# Residue replacements in a minibinder against a PRC-barrel domain-containing protein

The target is a PRC-barrel domain-containing protein from Haloferacaceae.

Target sequence: MSRNFRGEDEGKRVVDHEGNDVGTIELVGDNDEYANVERGGSITEGLMEMLGWESDDDNRLHREHVEEANDEEVRLKEPQARHG

Starting binder sequence: SLKKELERIEKRPFEPIHKKLVRELDQIKHDVKRNPSIKQLKISIRRLEKILKTIKKLLKIKSPKLRKRLYRARRVAKRLKAKYKRMLKALENN

A model of the two together, with the target as the first chain:
């Protein structure tokens, strides 16, 4: 997305490009190009690879992976099929 | 009066305080991920206890936006403390 994360994004639902639950924006901190996500249910391997999440502890979301953020949710870009 | 209102907004401590809290939480997570030892877990639990005390004092602030963000930071700190206490107990019982 074209803007950095803001404190008002905290608590928004994070969904993938198809609207599936990824988690919730947990904290926006010092580097507001990133937000920390409280991860939710199952996250696809393609989405994990796009986000650079290699372990259960990885939860940083860069604004470059966000397609759109509105008052209700943060929607992620479609993962590219480049690893398949 | 408008000038005074702008000066109050510019002198608000909330963003620096919240950014410091989040930076400290991130550092605590990094330290445990790098070295999940008994010593590091005890240090990290004590730091989380200090963060929780600081948040408790800050929750006396009357701003609804600040309080909502402080509640979220408090929830994260409590969750990390519970996790690290369980990890510590597991390592000490080994």
């Amino acid at each position: 997305m074209s803007r950095n994360f803001r404190g008002e994004d905290e608590g928004k639902r994070v969904v993938d490009h198809e609207g599936n639950d990824v988690g919730t924006i947990e904290l926006v901190g010092d580097n507001d190009e990133y937000a920390n996500v409280e991860r939710g249910g199952s996250i696809t391997e393609g989405l994990m690879e796009m986000l650079g999440w290699e372990s259960d502890d990885d939860n940083r979301l860069h604004r470059e992976h966000v397609e759109e953020a509105n008052d209700e949710e943060v929607r992620l870009k479609e993962p590219q099929a480049r690893h398949g | 009066s408008l000038k005074k209102e702008l000066e109050r907004i510019e002198k608000r401590p909330f963003e620096p305080i919240h950014k410091k809290l989040v930076r400290e939480l991130d550092q605590i997570k990094h330290d445990v991920k790098r070295n999940p030892s008994i010593k590091q877990l005890k240090i990290s639990i004590r730091r989380l206890e200090k963060i929780l005390k600081t948040i408790k004092k800050l929750l006396k602030i009357k701003s609804p936006k600040l309080r909502k963000r402080l509640y979220r930071a408090r929830r994260v700190a409590k969750r990390l403390k519970a996790k690290y206490k369980r990890m510590l107990k597991a390592l000490e019982n080994n």

All structures are predicted, and all effects come from computed interface scores rather than from experiments.

## 1. Mutant V22S, R72Y, R75G

In the starting binder, Val22 rests against target Leu27 and Gly29. Binder Arg72 lies against target Glu26 and forms a salt bridge with Glu10, while binder Arg75 pairs with target Glu38. With all three replaced, the modelled interface deteriorates sharply, and no reliable pose emerges. Removing two positive charges from beside glutamates may be responsible, but the effects cannot be separated.

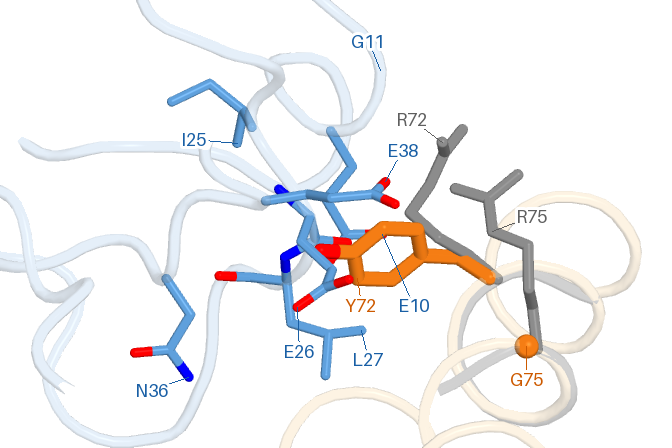
R72Y and R75G overlaid on the starting pose near target Glu10, Glu26 and Glu38, with old side chains gray, new ones orange and target residues blue. In every panel, a dashed line is a polar contact in that particular model; some don't hold up in repeat predictions, and the text doesn't count them.

## 2. Mutant R79H

Arg79, in binder helix 3, forms salt bridges with target Glu26 and Glu38. The histidine mutant is a far poorer predicted binder and cannot be placed with confidence. Histidine is shorter and mostly uncharged, so it probably cannot engage this pair of carboxylates.

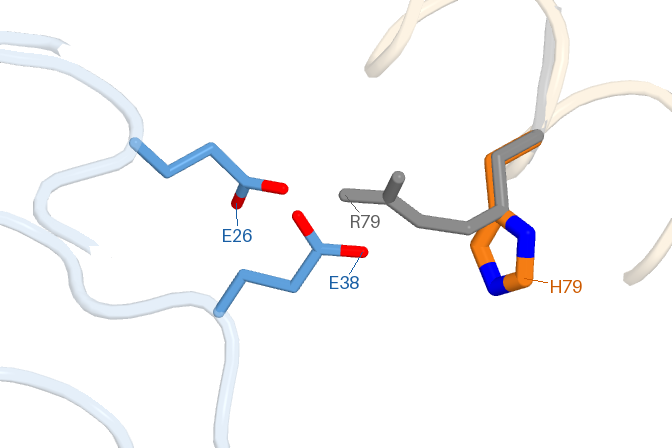
R79H overlaid on the starting pose beside target Glu26 and Glu38.

## 3. Mutant K19E, R23K

In binder helix 1, Lys19 lies against target Asp30, and Arg23 forms a salt bridge with the same aspartate. The mutant is about level by the score and is not retained. Binder Glu19 only grazes target Gly29 and Asp30, and binder Lys23 makes no lasting contact, suggesting that the original contacts contribute little.

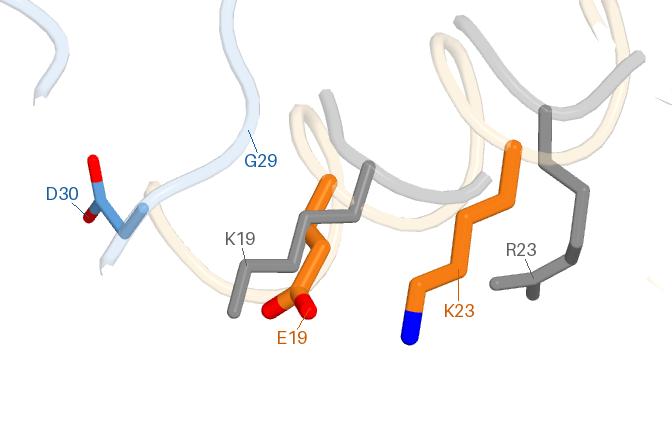
K19E and R23K near target Gly29 and Asp30.

## 4. Mutant K29P, R72H, R79M

Binder Lys29 brushes target Asn36 and Asn59, while binder Arg72 and Arg79 between them engage target Glu10, Glu26 and Glu38. The result is a large predicted loss, with no dependable pose. Either the removal of salt bridges or a proline disrupting helix 1 could account for it.

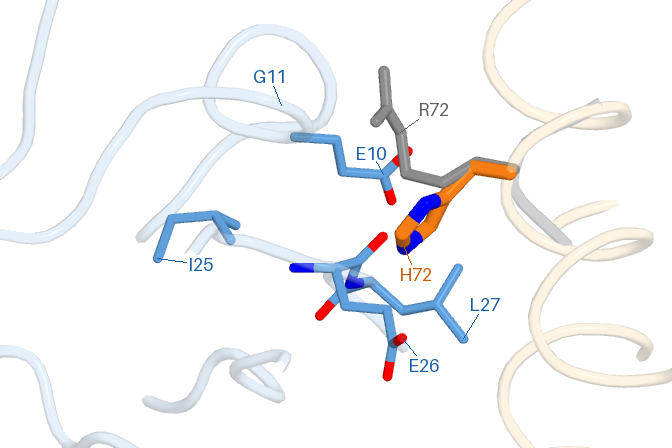
R72H overlaid on the starting pose near target Glu10, Glu26 and Leu27.

## 5. Mutant A73L

Ala73, in binder helix 3, scarcely reaches target Leu27. With leucine here the modelled interface improves, and this mutant becomes the running best. Leu73 packs against target Leu27, and elsewhere binder His18 gains a hydrogen bond to target Glu10. The larger side chain probably helps bury a hydrophobic spot on a largely acidic surface.

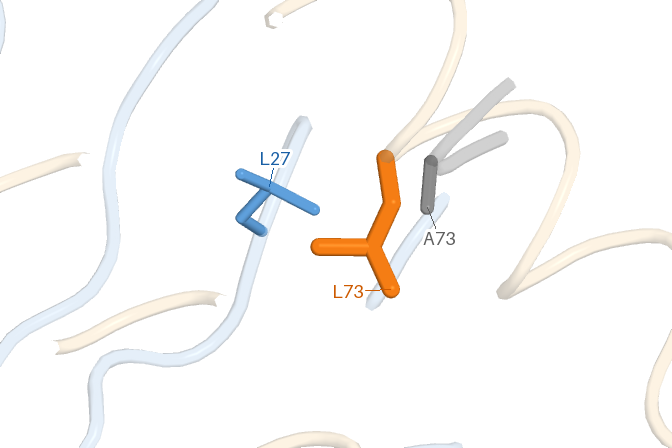
A73L beside target Leu27.

## 6. Mutant H18K, K19R

In helix 1 of the running best, His18 hydrogen-bonds to target Glu10, and Lys19 contacts target Asp30. The double replacement is computed to be unfavorable. Binder Lys18 forms a salt bridge with Glu10, but Arg19 hardly meets Asp30. Binder Arg72 gains contact with target Leu27, and binder Arg75 loses a salt bridge to target Glu26. These mixed changes do not clearly explain the loss.

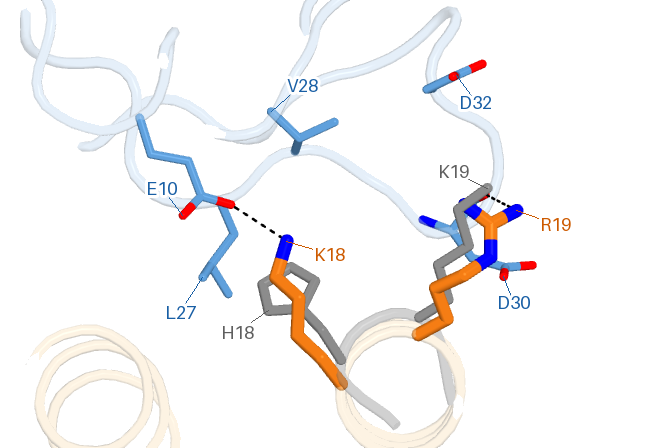
H18K and K19R near target Glu10, Asp30 and Asp32.

## 7. Mutant P13I

Pro13, in binder helix 1, has no persistent contact with the target. The score is essentially unchanged, and the running best stands. Ile13 also stays off the target. Binder Arg72 gains packing against target Glu26, while binder Arg23 loses packing against target Asp30 and binder Arg75 loses its bridge to Glu26, apparently to little net effect.

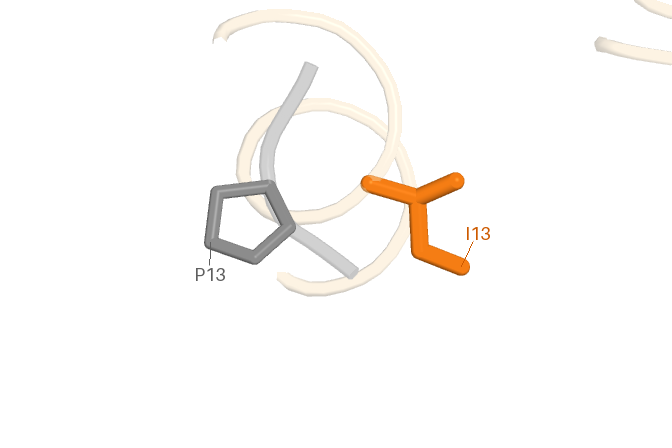
P13I, with no target residue close enough to draw.

## 8. Mutant Y84F

Tyr84, in binder helix 3, does not steadily engage the target. Removing its hydroxyl is computed to be about neutral, and the replacement is not kept. Phe84 makes no lasting contact either, and the packing lost between binder Arg23 and target Asp30 again seems dispensable.

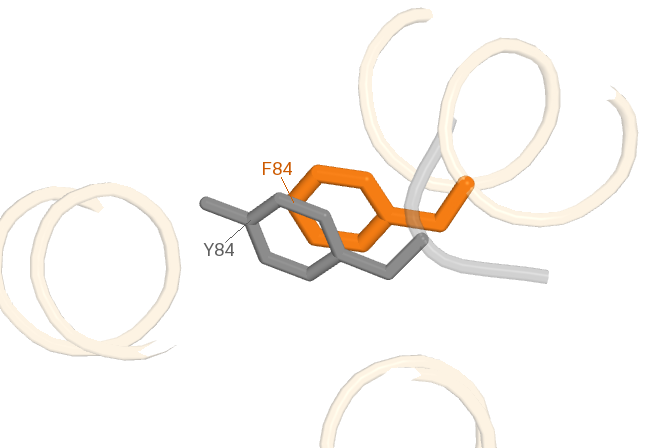
Y84F, with no target residue within drawing range.

## 9. Mutant K19R, R23F, R69Q

Binder Lys19 and Arg23 both lie against target Asp30, the arginine through a salt bridge, and binder Arg69 pairs with target Glu10. This mutant is far inferior by the score, and its placement is uncertain. Because mutant 3 tolerates weakened Asp30 contacts, the charge lost at position 69 is a plausible cause, although the other replacements may contribute.

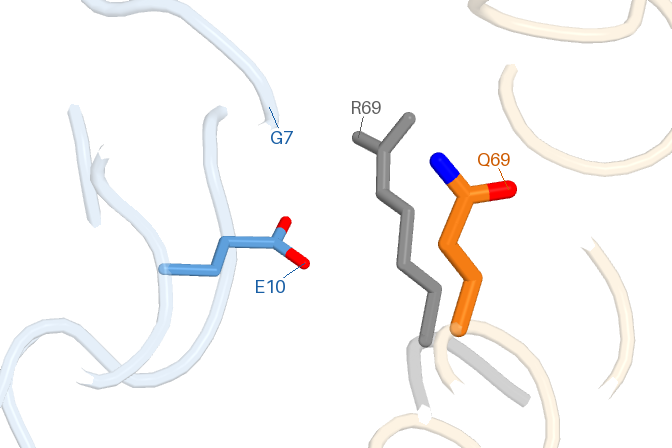
R69Q overlaid on the pose of the running best near target Gly7 and Glu10.

## 10. Mutant K33R, R72M

Binder Lys33 forms a salt bridge with target Asp58, and binder Arg72 rests on target Glu10. Replacing both brings a large predicted loss and leaves no trustworthy pose. As in mutants 1 and 4, position 72 may need its positive charge near the target glutamates, but it is never changed alone.

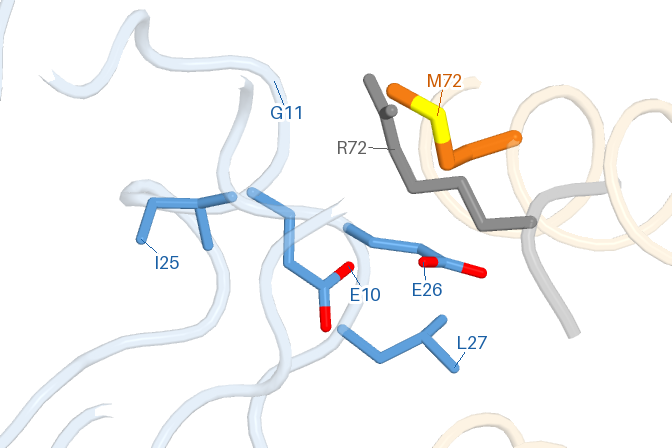
R72M near target Glu10, Glu26 and Leu27.

## 11. Mutant P16R

Pro16, in binder helix 1, has no regular partner on the target. The mutant is a comparable predicted binder and is not carried forward. Arg16 finds no partner either, so positive charge away from the interface seems to add little. The hydrogen bond from binder His18 to target Glu10 disappears without evident cost.

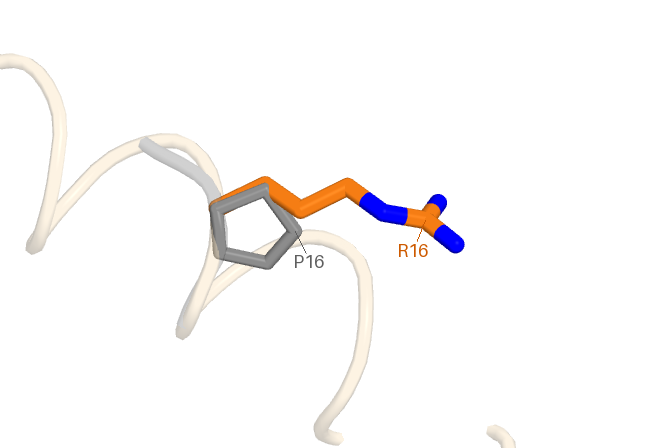
P16R, with no target residue near enough to show.

## 12. Mutant H18R, K39E

Binder His18 hydrogen-bonds to target Glu10, whereas Lys39, in binder helix 2, has no stable target contact. The modelled interface improves greatly, and both replacements join A73L in the running best. Arg18 now hydrogen-bonds to the backbone of target Val28 and Gly29, binder Glu39 stays unengaged, and binder Arg75 loses its bridge to target Glu26. The long arginine side chain, rich in hydrogen-bond donors, plausibly anchors helix 1, though its effect is not isolated from that of K39E.

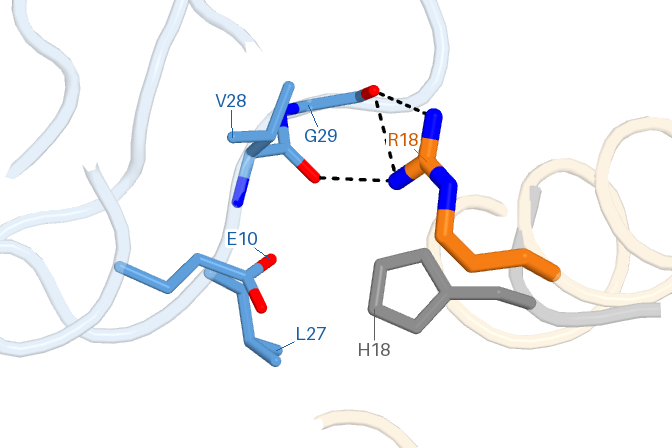
H18R near target Glu10, Leu27, Val28 and Gly29.

## 13. Mutant R18P, R79K

Binder Arg18 holds the backbone of target Val28 and Gly29, and binder Arg79 bridges target Glu26 and Glu38. The combination is computed to be strongly unfavorable. Lys79 keeps both salt bridges, whereas Pro18 makes no lasting contact. A close approach between binder Asp26 and target Asp30 also disappears. The proline is the likelier cause, since it cannot donate hydrogen bonds and may distort the helix.

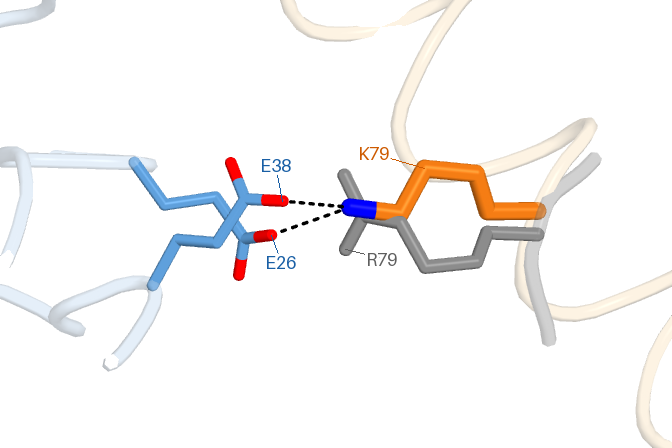
R79K beside target Glu26 and Glu38.

## 14. Mutant P13I, R79K, A90I

Binder Arg79 pairs with target Glu26 and Glu38, while binder Pro13 and Ala90 lack steady target contacts. This mutant is superior by the score and becomes the running best. Lys79 preserves both bridges, and binder Arg18 gains one to target Asp32, although binder Glu15 now brings a like charge near that aspartate. The new bridge may explain the predicted gain, but no single replacement can be credited. The tolerance of Lys79 here further implicates Pro18 in mutant 13.

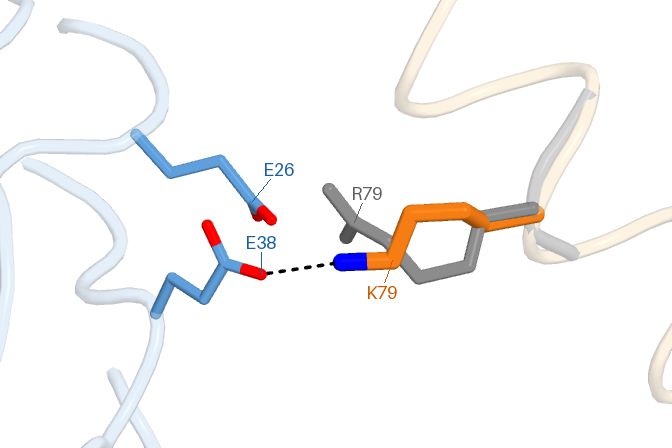
R79K with target Glu26 and Glu38.

## 15. Mutant R18I, K33R

Binder Arg18 engages target Asp32 and the backbone of Val28 and Gly29, and binder Lys33 pairs with target Asp58. The mutant is a much poorer predicted binder. Ile18 has no persistent contact and Arg33 only skims Asp58, while binder Glu15 no longer crowds Asp32. Lost polar contacts at both positions probably contribute, as isoleucine offers neither charge nor side-chain hydrogen bonds.

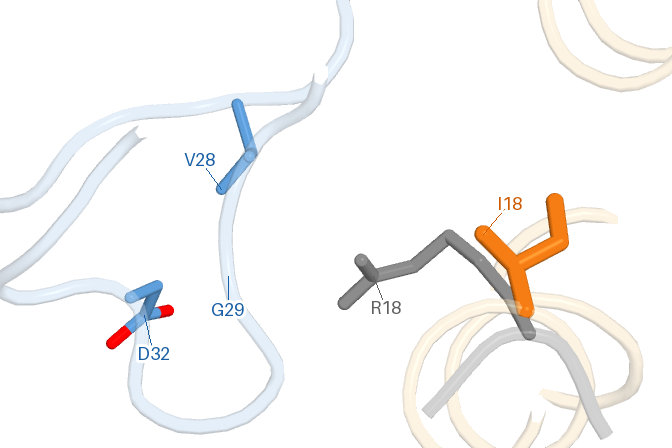
R18I near target Val28, Gly29 and Asp32.

## 16. Mutant K19R, L25Y

In binder helix 1, Lys19 rests on target Asp30, and Leu25 lightly touches target Leu27. The modelled interface deteriorates greatly. Yet binder Tyr25 hydrogen-bonds to target Glu26 and Asn59 and packs against Glu26, Leu27 and Asn36, and binder Leu21, Val22 and Lys29 also gain contacts. Meanwhile, binder Arg19 and Arg23 lose packing against Asp30, and binder Arg18 loses its hydrogen bond to target Gly29. The bulky tyrosine may shift the helix and loosen the Arg18 anchor, but K19R, present in two other predicted losses, may also be responsible.

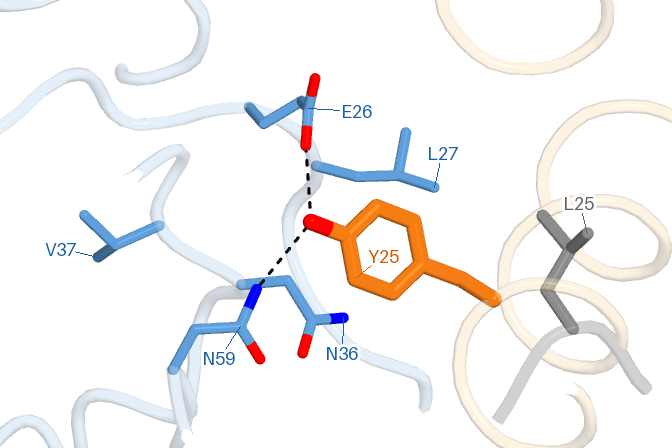
L25Y near target Glu26, Leu27, Asn36 and Asn59.

## Final design and what the predictions favor

The best design overall is mutant 14, which carries P13I, H18R, K39E, A73L, R79K and A90I. It is a far better predicted binder than the starting design, and its interface is modelled with confidence.

Final binder sequence: SLKKELERIEKRIFEPIRKKLVRELDQIKHDVKRNPSIEQLKISIRRLEKILKTIKKLLKIKSPKLRKRLYRLRRVAKKLKAKYKRMLKILENN

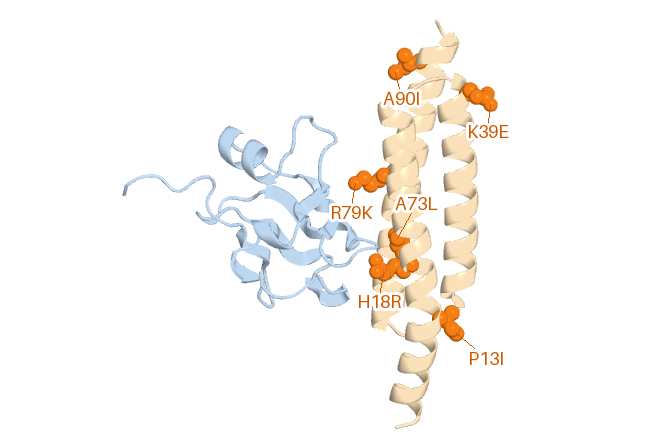
The whole final complex, with the target pale blue, the binder pale orange and side chains that differ from the start as orange spheres.

The predictions favor long, positively charged side chains facing the target's acidic residues, with hydrophobic packing on target Leu27. In binder helix 3, position 79 suits lysine or arginine, either of which bridges target Glu26 and Glu38. Leucine is preferred to alanine at position 73, where it joins binder Val76 against Leu27. Binder Arg69 and Arg72 near target Glu10, and binder Arg75 near target Glu38, appear worth keeping, though the evidence comes from combined replacements. Binder Lys83 pairs with target Asp57 but is untested.

In binder helix 1, the predictions favor arginine at position 18, reaching target Asp32 and the backbone of Val28 and Gly29, and probably lysine at position 33, opposite target Asp58. Contacts with target Asp30 seem less important. The predictions disfavor histidine at binder position 79, along with combinations that strip positive charge from the contact face of helix 3, put proline into helix 1 or replace Arg18. They also disfavor the pairing of binder Arg19 with a bulky Tyr25, despite the contacts it adds.